# Designing a minibinder for a Glossina RRM domain-containing protein

The target is an RRM domain-containing protein from Glossina.

Target sequence: MITILEDASSEVADVSINNQSATSSDVDMLPCNTNKGNVEFTKEEPDPDTIKMFVGQVPKSWDEPKLRALFEQYGRIHTLNILRDKVTMMSRGCCFVTYYTRKAALKAQDALHNIKTLDGMHHPIQMKPADSENRN

Starting binder sequence: QNNSFFMYLKRLKRLRREFWYYMMEIYTYMDENEIEDEELLNSLDEITEYFYENYEDIEIIEKLVIKLKKIYKELQQ

Co-folded model of the target and the binder:
Amino acid sequence: MITILEDASSEVADVSINNQSATSSDVDMLPCNTNKGNVEFTKEEPDPDTIKMFVGQVPKSWDEPKLRALFEQYGRIHTLNILRDKVTMMSRGCCFVTYYTRKAALKAQDALHNIKTLDGMHHPIQMKPADSENRN
Amino acid sequence: QNNSFFMYLKRLKRLRREFWYYMMEIYTYMDENEIEDEELLNSLDEITEYFYENYEDIEIIEKLVIKLKKIYKELQQ
Repeated sequence: MITILEDASSEVADVSINNQSATSSDVDMLPCNTNKGNVEFTKEEPDPDTIKMFVGQVPKSWDEPKLRALFEQYGRIHTLNILRDKVTMMSRGCCFVTYYTRKAALKAQDALHNIKTLDGMHHPIQMKPADSENRN
Repeated sequence: QNNSFFMYLKRLKRLRREFWYYMMEIYTYMDENEIEDEELLNSLDEITEYFYENYEDIEIIEKLVIKLKKIYKELQQ
């Protein structure tokens, strides 16, 4: 059961998600402050097939804005969480990031995993799917 | 004997991938189940430092992978 291999190739050819012709009218900007009322158009869920990614070998000095700037180059980010020591709040050098689309996640992995070594690090980023599908 | 050295390098690379596979599985499991075990996280930090201090040592890395497998199994009950 050597399940750790294989993210190597990307073949995803269809963008059918893109053609659902959503109800997106003036949704470019600006959500309201109180979101309960009617902000459904400003908060979209990530695509059902997106991939949550684990990222390691990130400098402990980098905060969320700096990491976001790195990851946003590859697509819109839904969630970014740095793993921190609960008492000192210092970063443990790793984080989870979820993009809105699977394509963005794979693009980021392809560009960063074992390729990019961030300033101050001696080894490249480790970026891999966090396989959270029921592996019972 | 060049084949032996090549096989050694392939095994080393495989163990390094396996190391990060189990690290990721443990972090993911803790995240999904909202497990806040700071001592475990501190141990994982130390294990990662030791991994990179011994990055070329197949015996040490193999022991670390075995240790991570045990941690993962115990975490799942």

Nothing here is measured in a lab: the structures are computer predictions, and each effect is judged from the predicted interface.

## 1. Glu32His/Glu38Asp

Q: The starting binder is the first reference, the design to beat. How does Glu32His/Glu38Asp compare?

A: It ranks about the same, so the reference stays. In binder helix 1, His32 rests against target Ser132, which Glu32 only grazes. In helix 2, Asp38 keeps the salt bridge to target Arg92 and adds a hydrogen bond to the backbone of target Lys86. Binder Trp20 loses contact with target Phe54. The two replacements may each be neutral, or they may cancel.

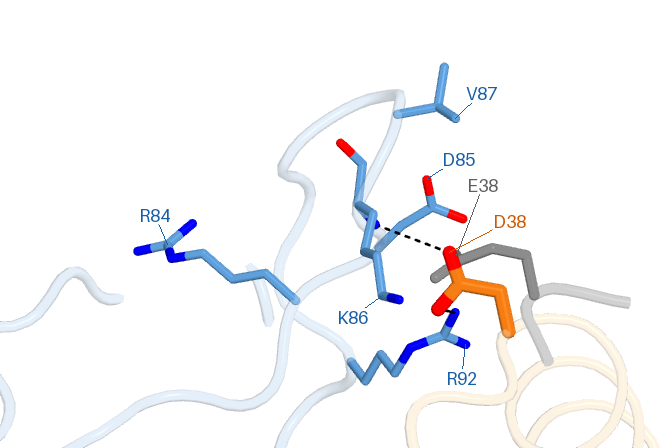
Glu38Asp, with the old side chain in gray, the new in orange, and target residues including Asp85, Lys86 and Arg92 in blue. Throughout, dashed lines are the polar contacts of just the one model drawn; only those that persist from model to model count as bonds in the text.

## 2. Leu41Glu

Q: What does Leu41Glu do in helix 2?

A: The variant ranks far lower. Like leucine, Glu41 lies against target Arg92, and it adds a salt bridge there. However, the binder shifts and its Glu38 loses its own bridge to that arginine, suggesting that the acids compete for one partner.

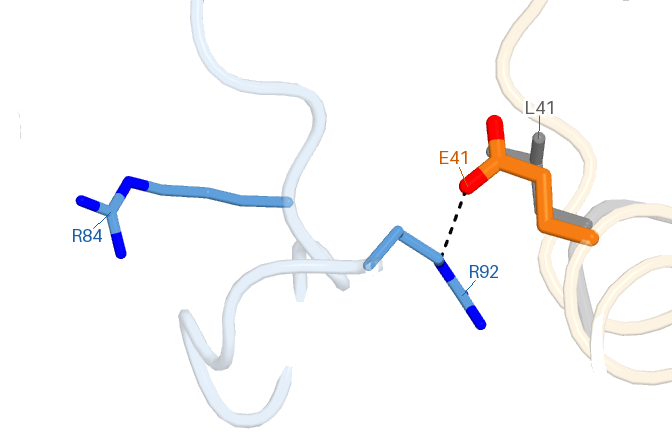
Leu41Glu beside target Arg84 and Arg92.

## 3. Tyr27Ala

Q: How does Tyr27Ala, in helix 1, fare?

A: It ranks far below the reference. The tyrosine spans target Phe54, Leu83 and Cys94, whereas alanine reaches only Phe54. This hydrophobic patch probably needs a large side chain to cover it.

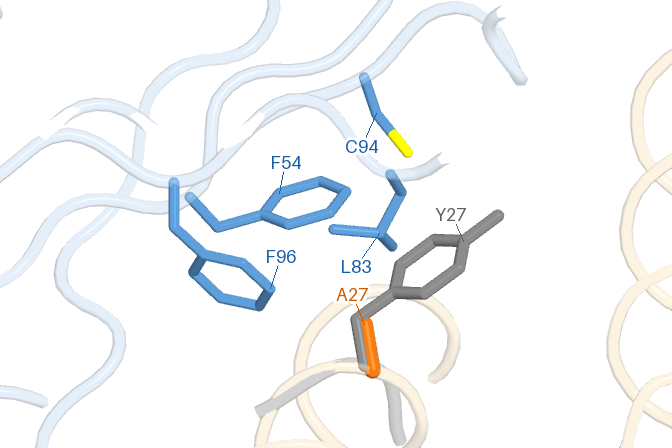
Tyr27Ala with target Phe54, Leu83, Cys94 and Phe96.

## 4. Glu38Lys

Q: What follows when Glu38Lys reverses a charge in helix 2?

A: The design ranks much lower. Although Glu38 sits near the like charge of target Asp85, it touches target Lys86 and pairs with target Arg92. Lys38 gives up both contacts and only brushes Asp85 as the binder moves. The two basic neighbors seem to matter more than the acidic one.

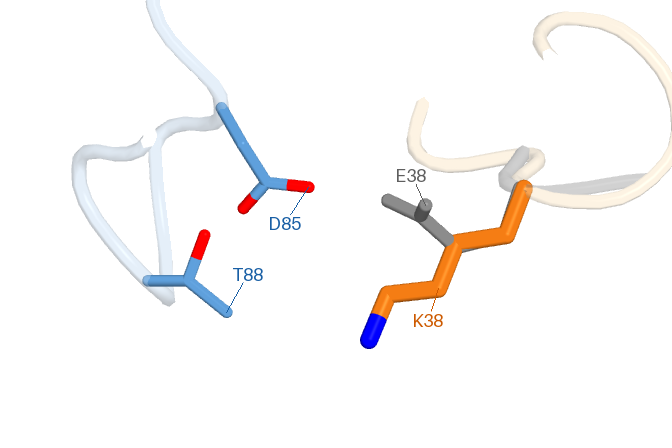
Glu38Lys near target Asp85 and Thr88, with the old binder laid onto the new pose.

## 5. Glu32Ile

Q: Where does Glu32Ile, in helix 1, place the design?

A: It ranks higher and becomes the reference. Glu32 grazes target Ser132, while Ile32 grazes target Ala130 and Asp131. Removing a negative charge near Asp131 may help, but such faint contacts do not explain the gain.

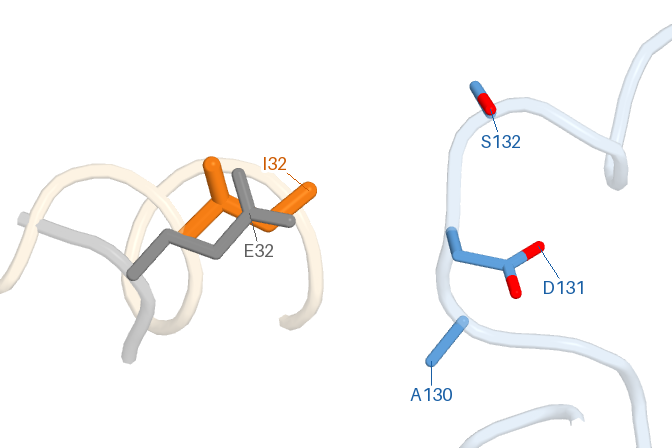
Glu32Ile beside target Ala130, Asp131 and Ser132.

## 6. Asp31Gln

Q: With Ile32 carried forward, what is the effect of Asp31Gln next to it?

A: This variant ranks far lower. Asp31 forms a salt bridge with target Lys52 and leans on target Phe96. Neutral glutamine touches both but cannot supply the charge pair, the likely cause of the drop. The pose also changes: binder Thr28 meets target Phe54, and binder Tyr52 trades target Gln57 for His122.

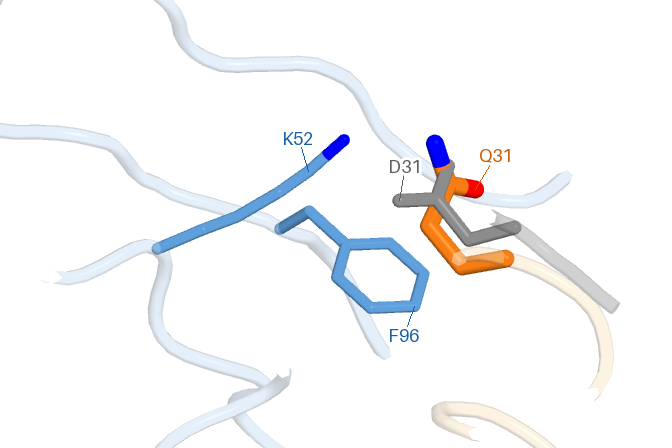
Asp31Gln with target Lys52 and Phe96.

## 7. Glu38Asp

Q: How does Glu38Asp do as the only replacement in the Ile32 reference?

A: It ranks much lower. Asp38 still touches target Lys86 and pairs with target Arg92, but lacks the hydrogen bond that Glu38 makes to the Lys86 backbone in this reference. Aspartate does make that bond in variant 1, alongside His32, so the cost of a shorter side chain appears to depend on context.

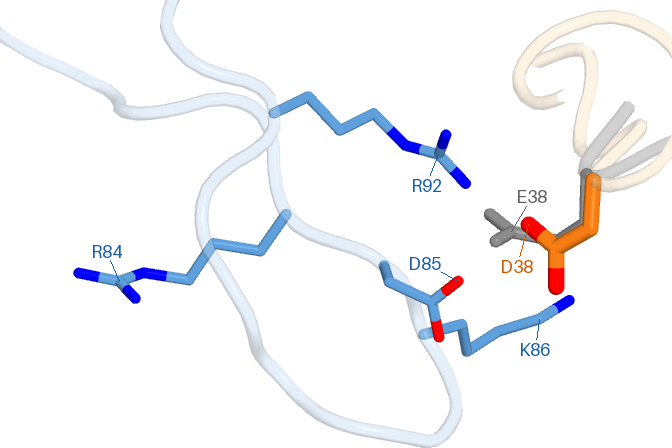
Glu38Asp among target Arg84, Asp85, Lys86 and Arg92.

## 8. Asp45His/Tyr55Phe

Q: What comes of Asp45His/Tyr55Phe, in helix 2 and a binder loop respectively?

A: The pair ranks far lower. His45 touches target Lys60 and Arg92, hydrogen bonding to the lysine and to the arginine's backbone, but the salt bridge from Asp45 to Arg92 is gone. Phe55 rests on target His123 just as tyrosine does. The lost charge is a plausible cause, though neither replacement is tested alone.

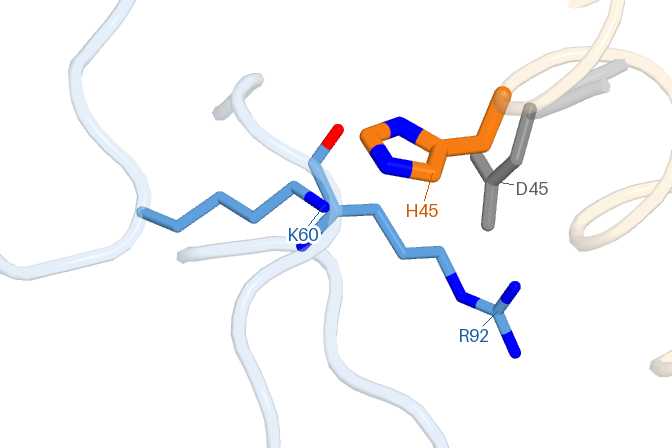
Asp45His beside target Lys60 and Arg92.

## 9. Asp45Tyr

Q: How does the single replacement Asp45Tyr compare?

A: It ranks far below the reference. Tyrosine lies against target Lys60 and Arg92 but forfeits the salt bridge to Arg92. Between two positive side chains, extra contact is apparently a poor substitute for negative charge.

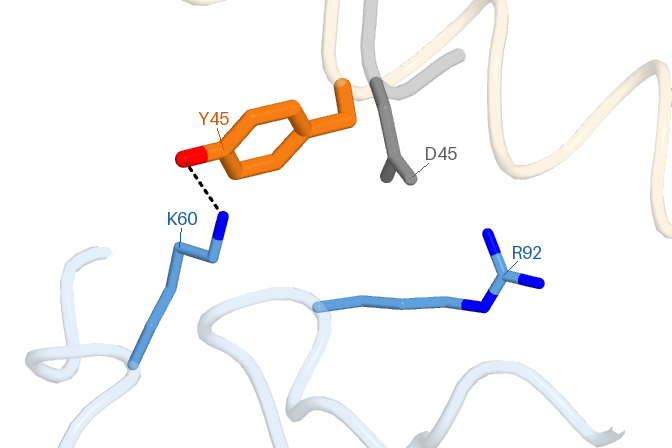
Asp45Tyr with target Lys60 and Arg92.

## 10. Met24Arg/Glu38Leu

Q: What happens with Met24Arg/Glu38Leu, which alters helices 1 and 2?

A: The variant ranks far lower. It cannot be placed reliably on the target, so its contacts are unknown. In the reference, Met24 nestles against target Phe54, Gln126, Met127 and Lys128, while Glu38 engages target Lys86 and Arg92. A positive charge beside Lys128, the loss of the acid, or both could be responsible.

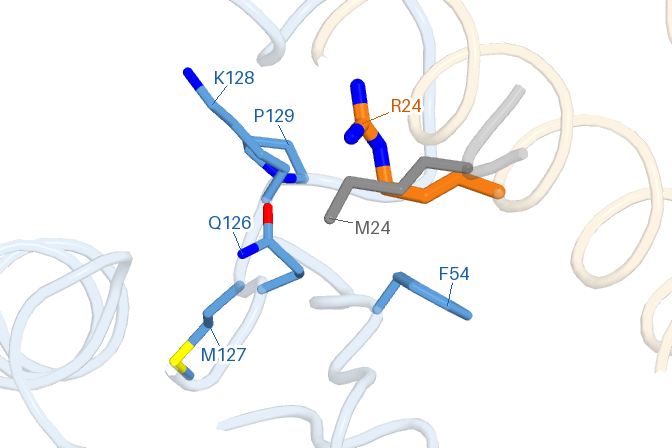
Met24Arg with target Phe54 and Gln126 through Pro129.

## 11. Tyr21His/Asp45Glu

Q: Where does Tyr21His/Asp45Glu, also in helices 1 and 2, stand?

A: It ranks higher, and both replacements join Ile32 in the reference. Asp45 pairs only with target Arg92, whereas the longer Glu45 forms salt bridges with target Lys60 and Arg92. The binder shifts, and its Tyr55 leaves target His123. Neither residue at binder position 21 touches the target consistently, so the second bridge is the likelier explanation, though it is not isolated.

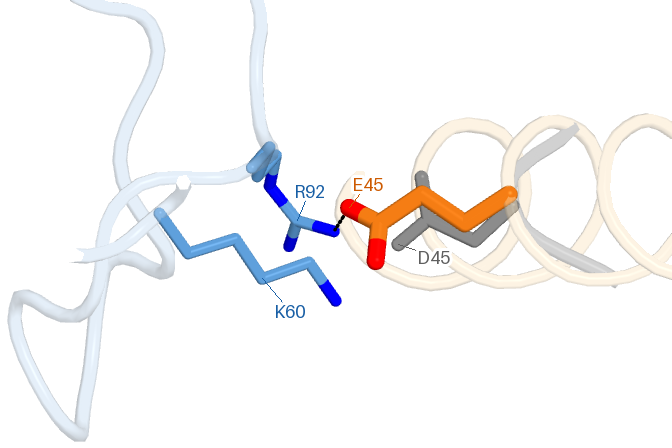
Asp45Glu near target Lys60 and Arg92, with the old binder superimposed on the new pose.

## 12. Glu45Asn/Glu74Gln

Q: What results when Glu45Asn/Glu74Gln swaps two acids for amides?

A: The design ranks lower. Asn45 hydrogen bonds to target Arg92, including its backbone, but the salt bridges to target Lys60 and Arg92 disappear. Binder position 74, in helix 3, makes no lasting contact either way. The pose moves, returning binder Tyr55 to target His123. The result again fits a preference for an acid at binder position 45, although Gln74 may contribute.

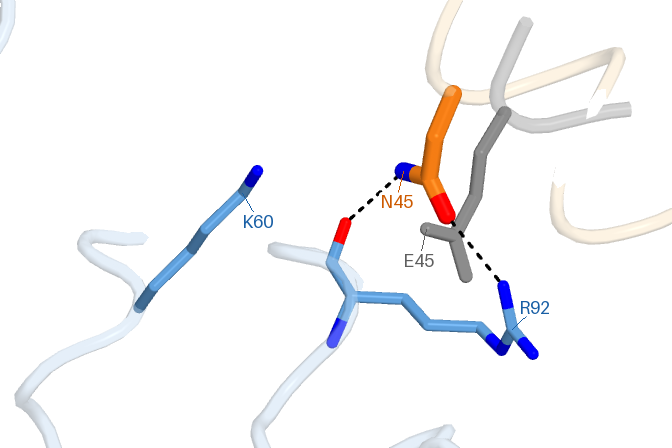
Glu45Asn beside target Lys60 and Arg92.

## 13. Tyr50Asn/Tyr52His

Q: How does the design respond to Tyr50Asn/Tyr52His in helix 2?

A: It ranks much lower. Tyr52 rests against target Gln57 and His123; His52 hydrogen bonds to both but stays packed only against His123. The binder shifts, and its Tyr55 regains His123. The larger ring may fit better here. Binder position 50 has no consistent target contact before or after, but asparagine there could weaken the helix.

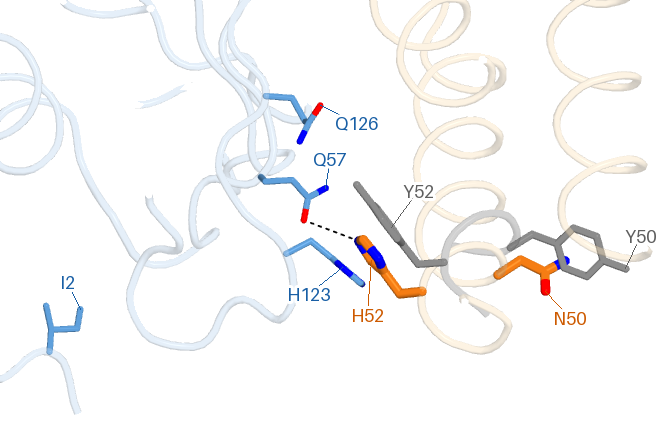
Tyr50Asn/Tyr52His with target residues including Gln57, His123 and Gln126.

## 14. Asp31Asn/Ile71Asn

Q: What does Asp31Asn/Ile71Asn do in helices 1 and 3?

A: This pair ranks far lower. Asn31 stays on target Phe96, but the salt bridge to target Lys52 becomes a hydrogen bond. In the altered pose, binder Trp20 gains target Phe54, and binder Met24 leaves target Gln126, Met127 and Lys128 for Ala130. As in variant 6, the lost charge may matter. Binder position 71 has no steady target contact, though a polar residue there might disturb the fold.

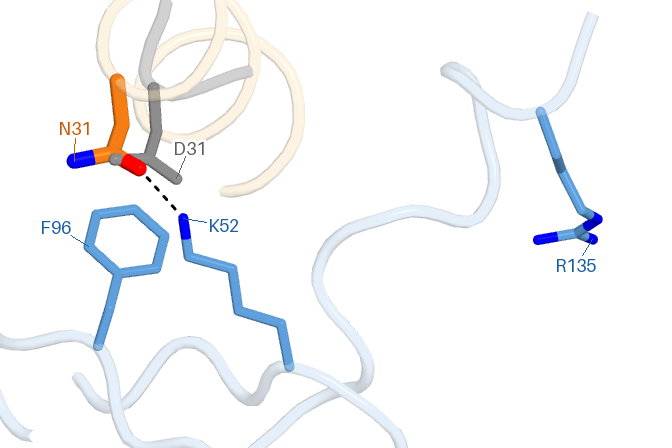
Asp31Asn with target Lys52, Phe96 and Arg135.

## 15. Trp20Met

Q: How does Trp20Met, in helix 1, compare with the reference?

A: It ranks much lower. Both side chains touch target Gln126. As the pose shifts, binder Glu49 even gains a salt bridge to target Lys60, and binder Tyr55 meets target His123. These contacts do not explain the drop; perhaps the broad, rigid tryptophan ring helps seat the helix.

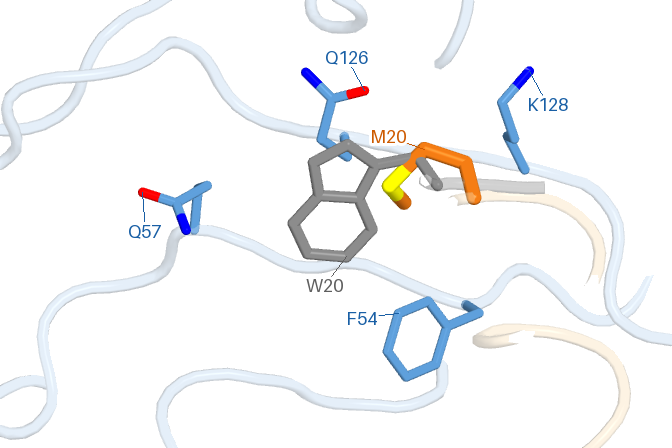
Trp20Met among target Phe54, Gln57, Gln126 and Lys128.

## 16. Glu34Phe/Asn42Gln

Q: What is the effect of Glu34Phe/Asn42Gln, in a binder loop and helix 2?

A: The variant ranks lower. Asn42 hydrogen bonds to target Arg92, while the longer Gln42 only skims it in a shifted pose. Neither residue at binder position 34 holds a target contact. The missing hydrogen bond may be the cause, but the two effects cannot be separated.

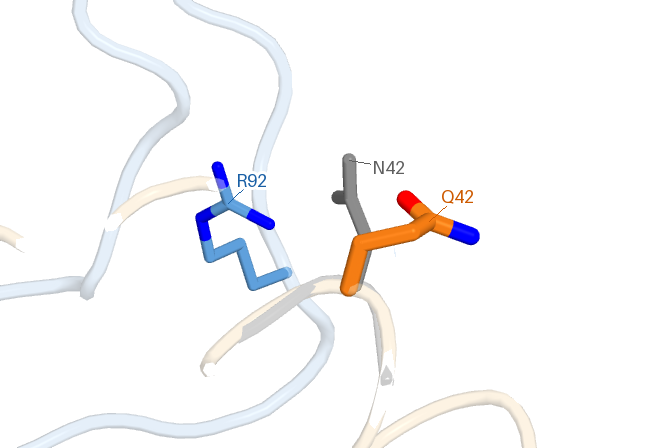
Asn42Gln beside target Arg92, with the old binder overlaid on the new pose.

## 17. Glu25Lys

Q: What follows when Glu25Lys reverses a charge in helix 1?

A: The design ranks far higher and becomes the reference. Glu25 pairs with target Arg135 in the starting design but has no steady partner by this stage. Lys25 lies along target Asp131 and Ser132, forming a salt bridge with Asp131 and a hydrogen bond to its backbone, which probably anchors the helix to this loop. As the binder resettles, its Trp20 gains target Phe54, and its Met24 trades target Gln126 and Met127 for Ala130.

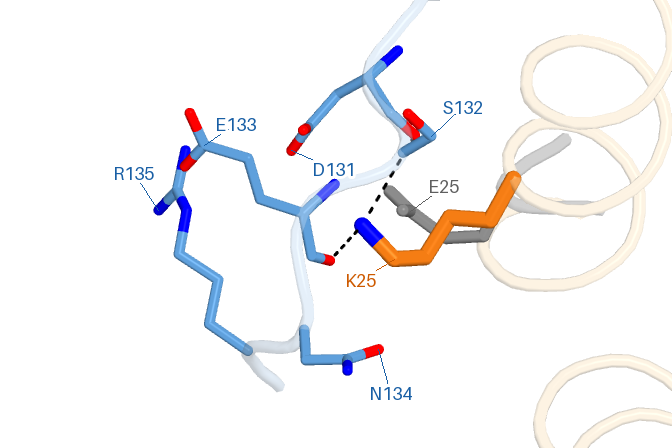
Glu25Lys beside target Asp131 through Arg135.

## The resulting design

The best design is variant 17, which carries Tyr21His/Glu25Lys/Glu32Ile/Asp45Glu. It ranks far higher than the start, and its interface is predicted with confidence.

Final binder sequence: QNNSFFMYLKRLKRLRREFWHYMMKIYTYMDINEIEDEELLNSLEEITEYFYENYEDIEIIEKLVIKLKKIYKELQQ

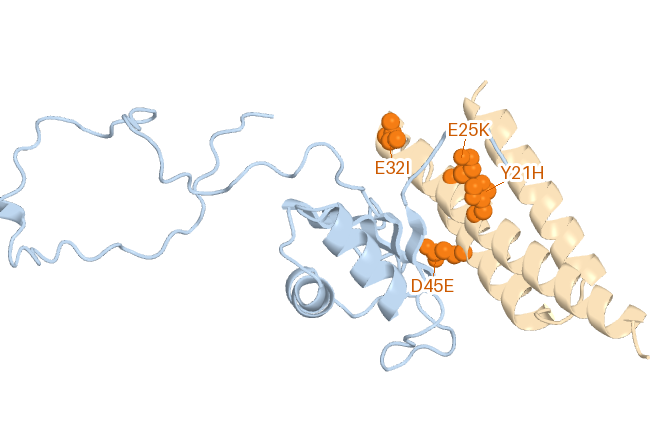
The final complex, with the target in pale blue, the binder in pale orange, and side chains that differ from the start as orange spheres.

## What this target wants from a binder

The predictions favor large, nonpolar or aromatic side chains over the target's strands. Binder Trp20, Met24 and Tyr27 gather around target Phe54, while binder Tyr52 rests on target Gln57 and His123. Smaller residues at binder positions 20 and 27 are costly, whereas the evidence for 24 and 52 comes only from paired replacements.

Around this patch, they favor matched charges with suitable reach: binder Asp31 for target Lys52, binder Glu38 for target Arg92 and the Lys86 backbone, and binder Glu45 for target Lys60 and Arg92. Binder Glu36 also pairs with target Lys86 but is never varied, and binder Asn42 adds a hydrogen bond to target Arg92. Near the acidic target Asp131, the preference reverses, with lysine at binder position 25 and isoleucine at 32 each ranking above glutamate.

The predictions argue against neutralizing or reversing the acids at binder positions 31, 38 and 45, and against crowding target Arg92 with another acid in place of binder Leu41. Extra contacts alone are a poor guide to predicted binding, since several variants gain a hydrogen bond or salt bridge and still rank far lower.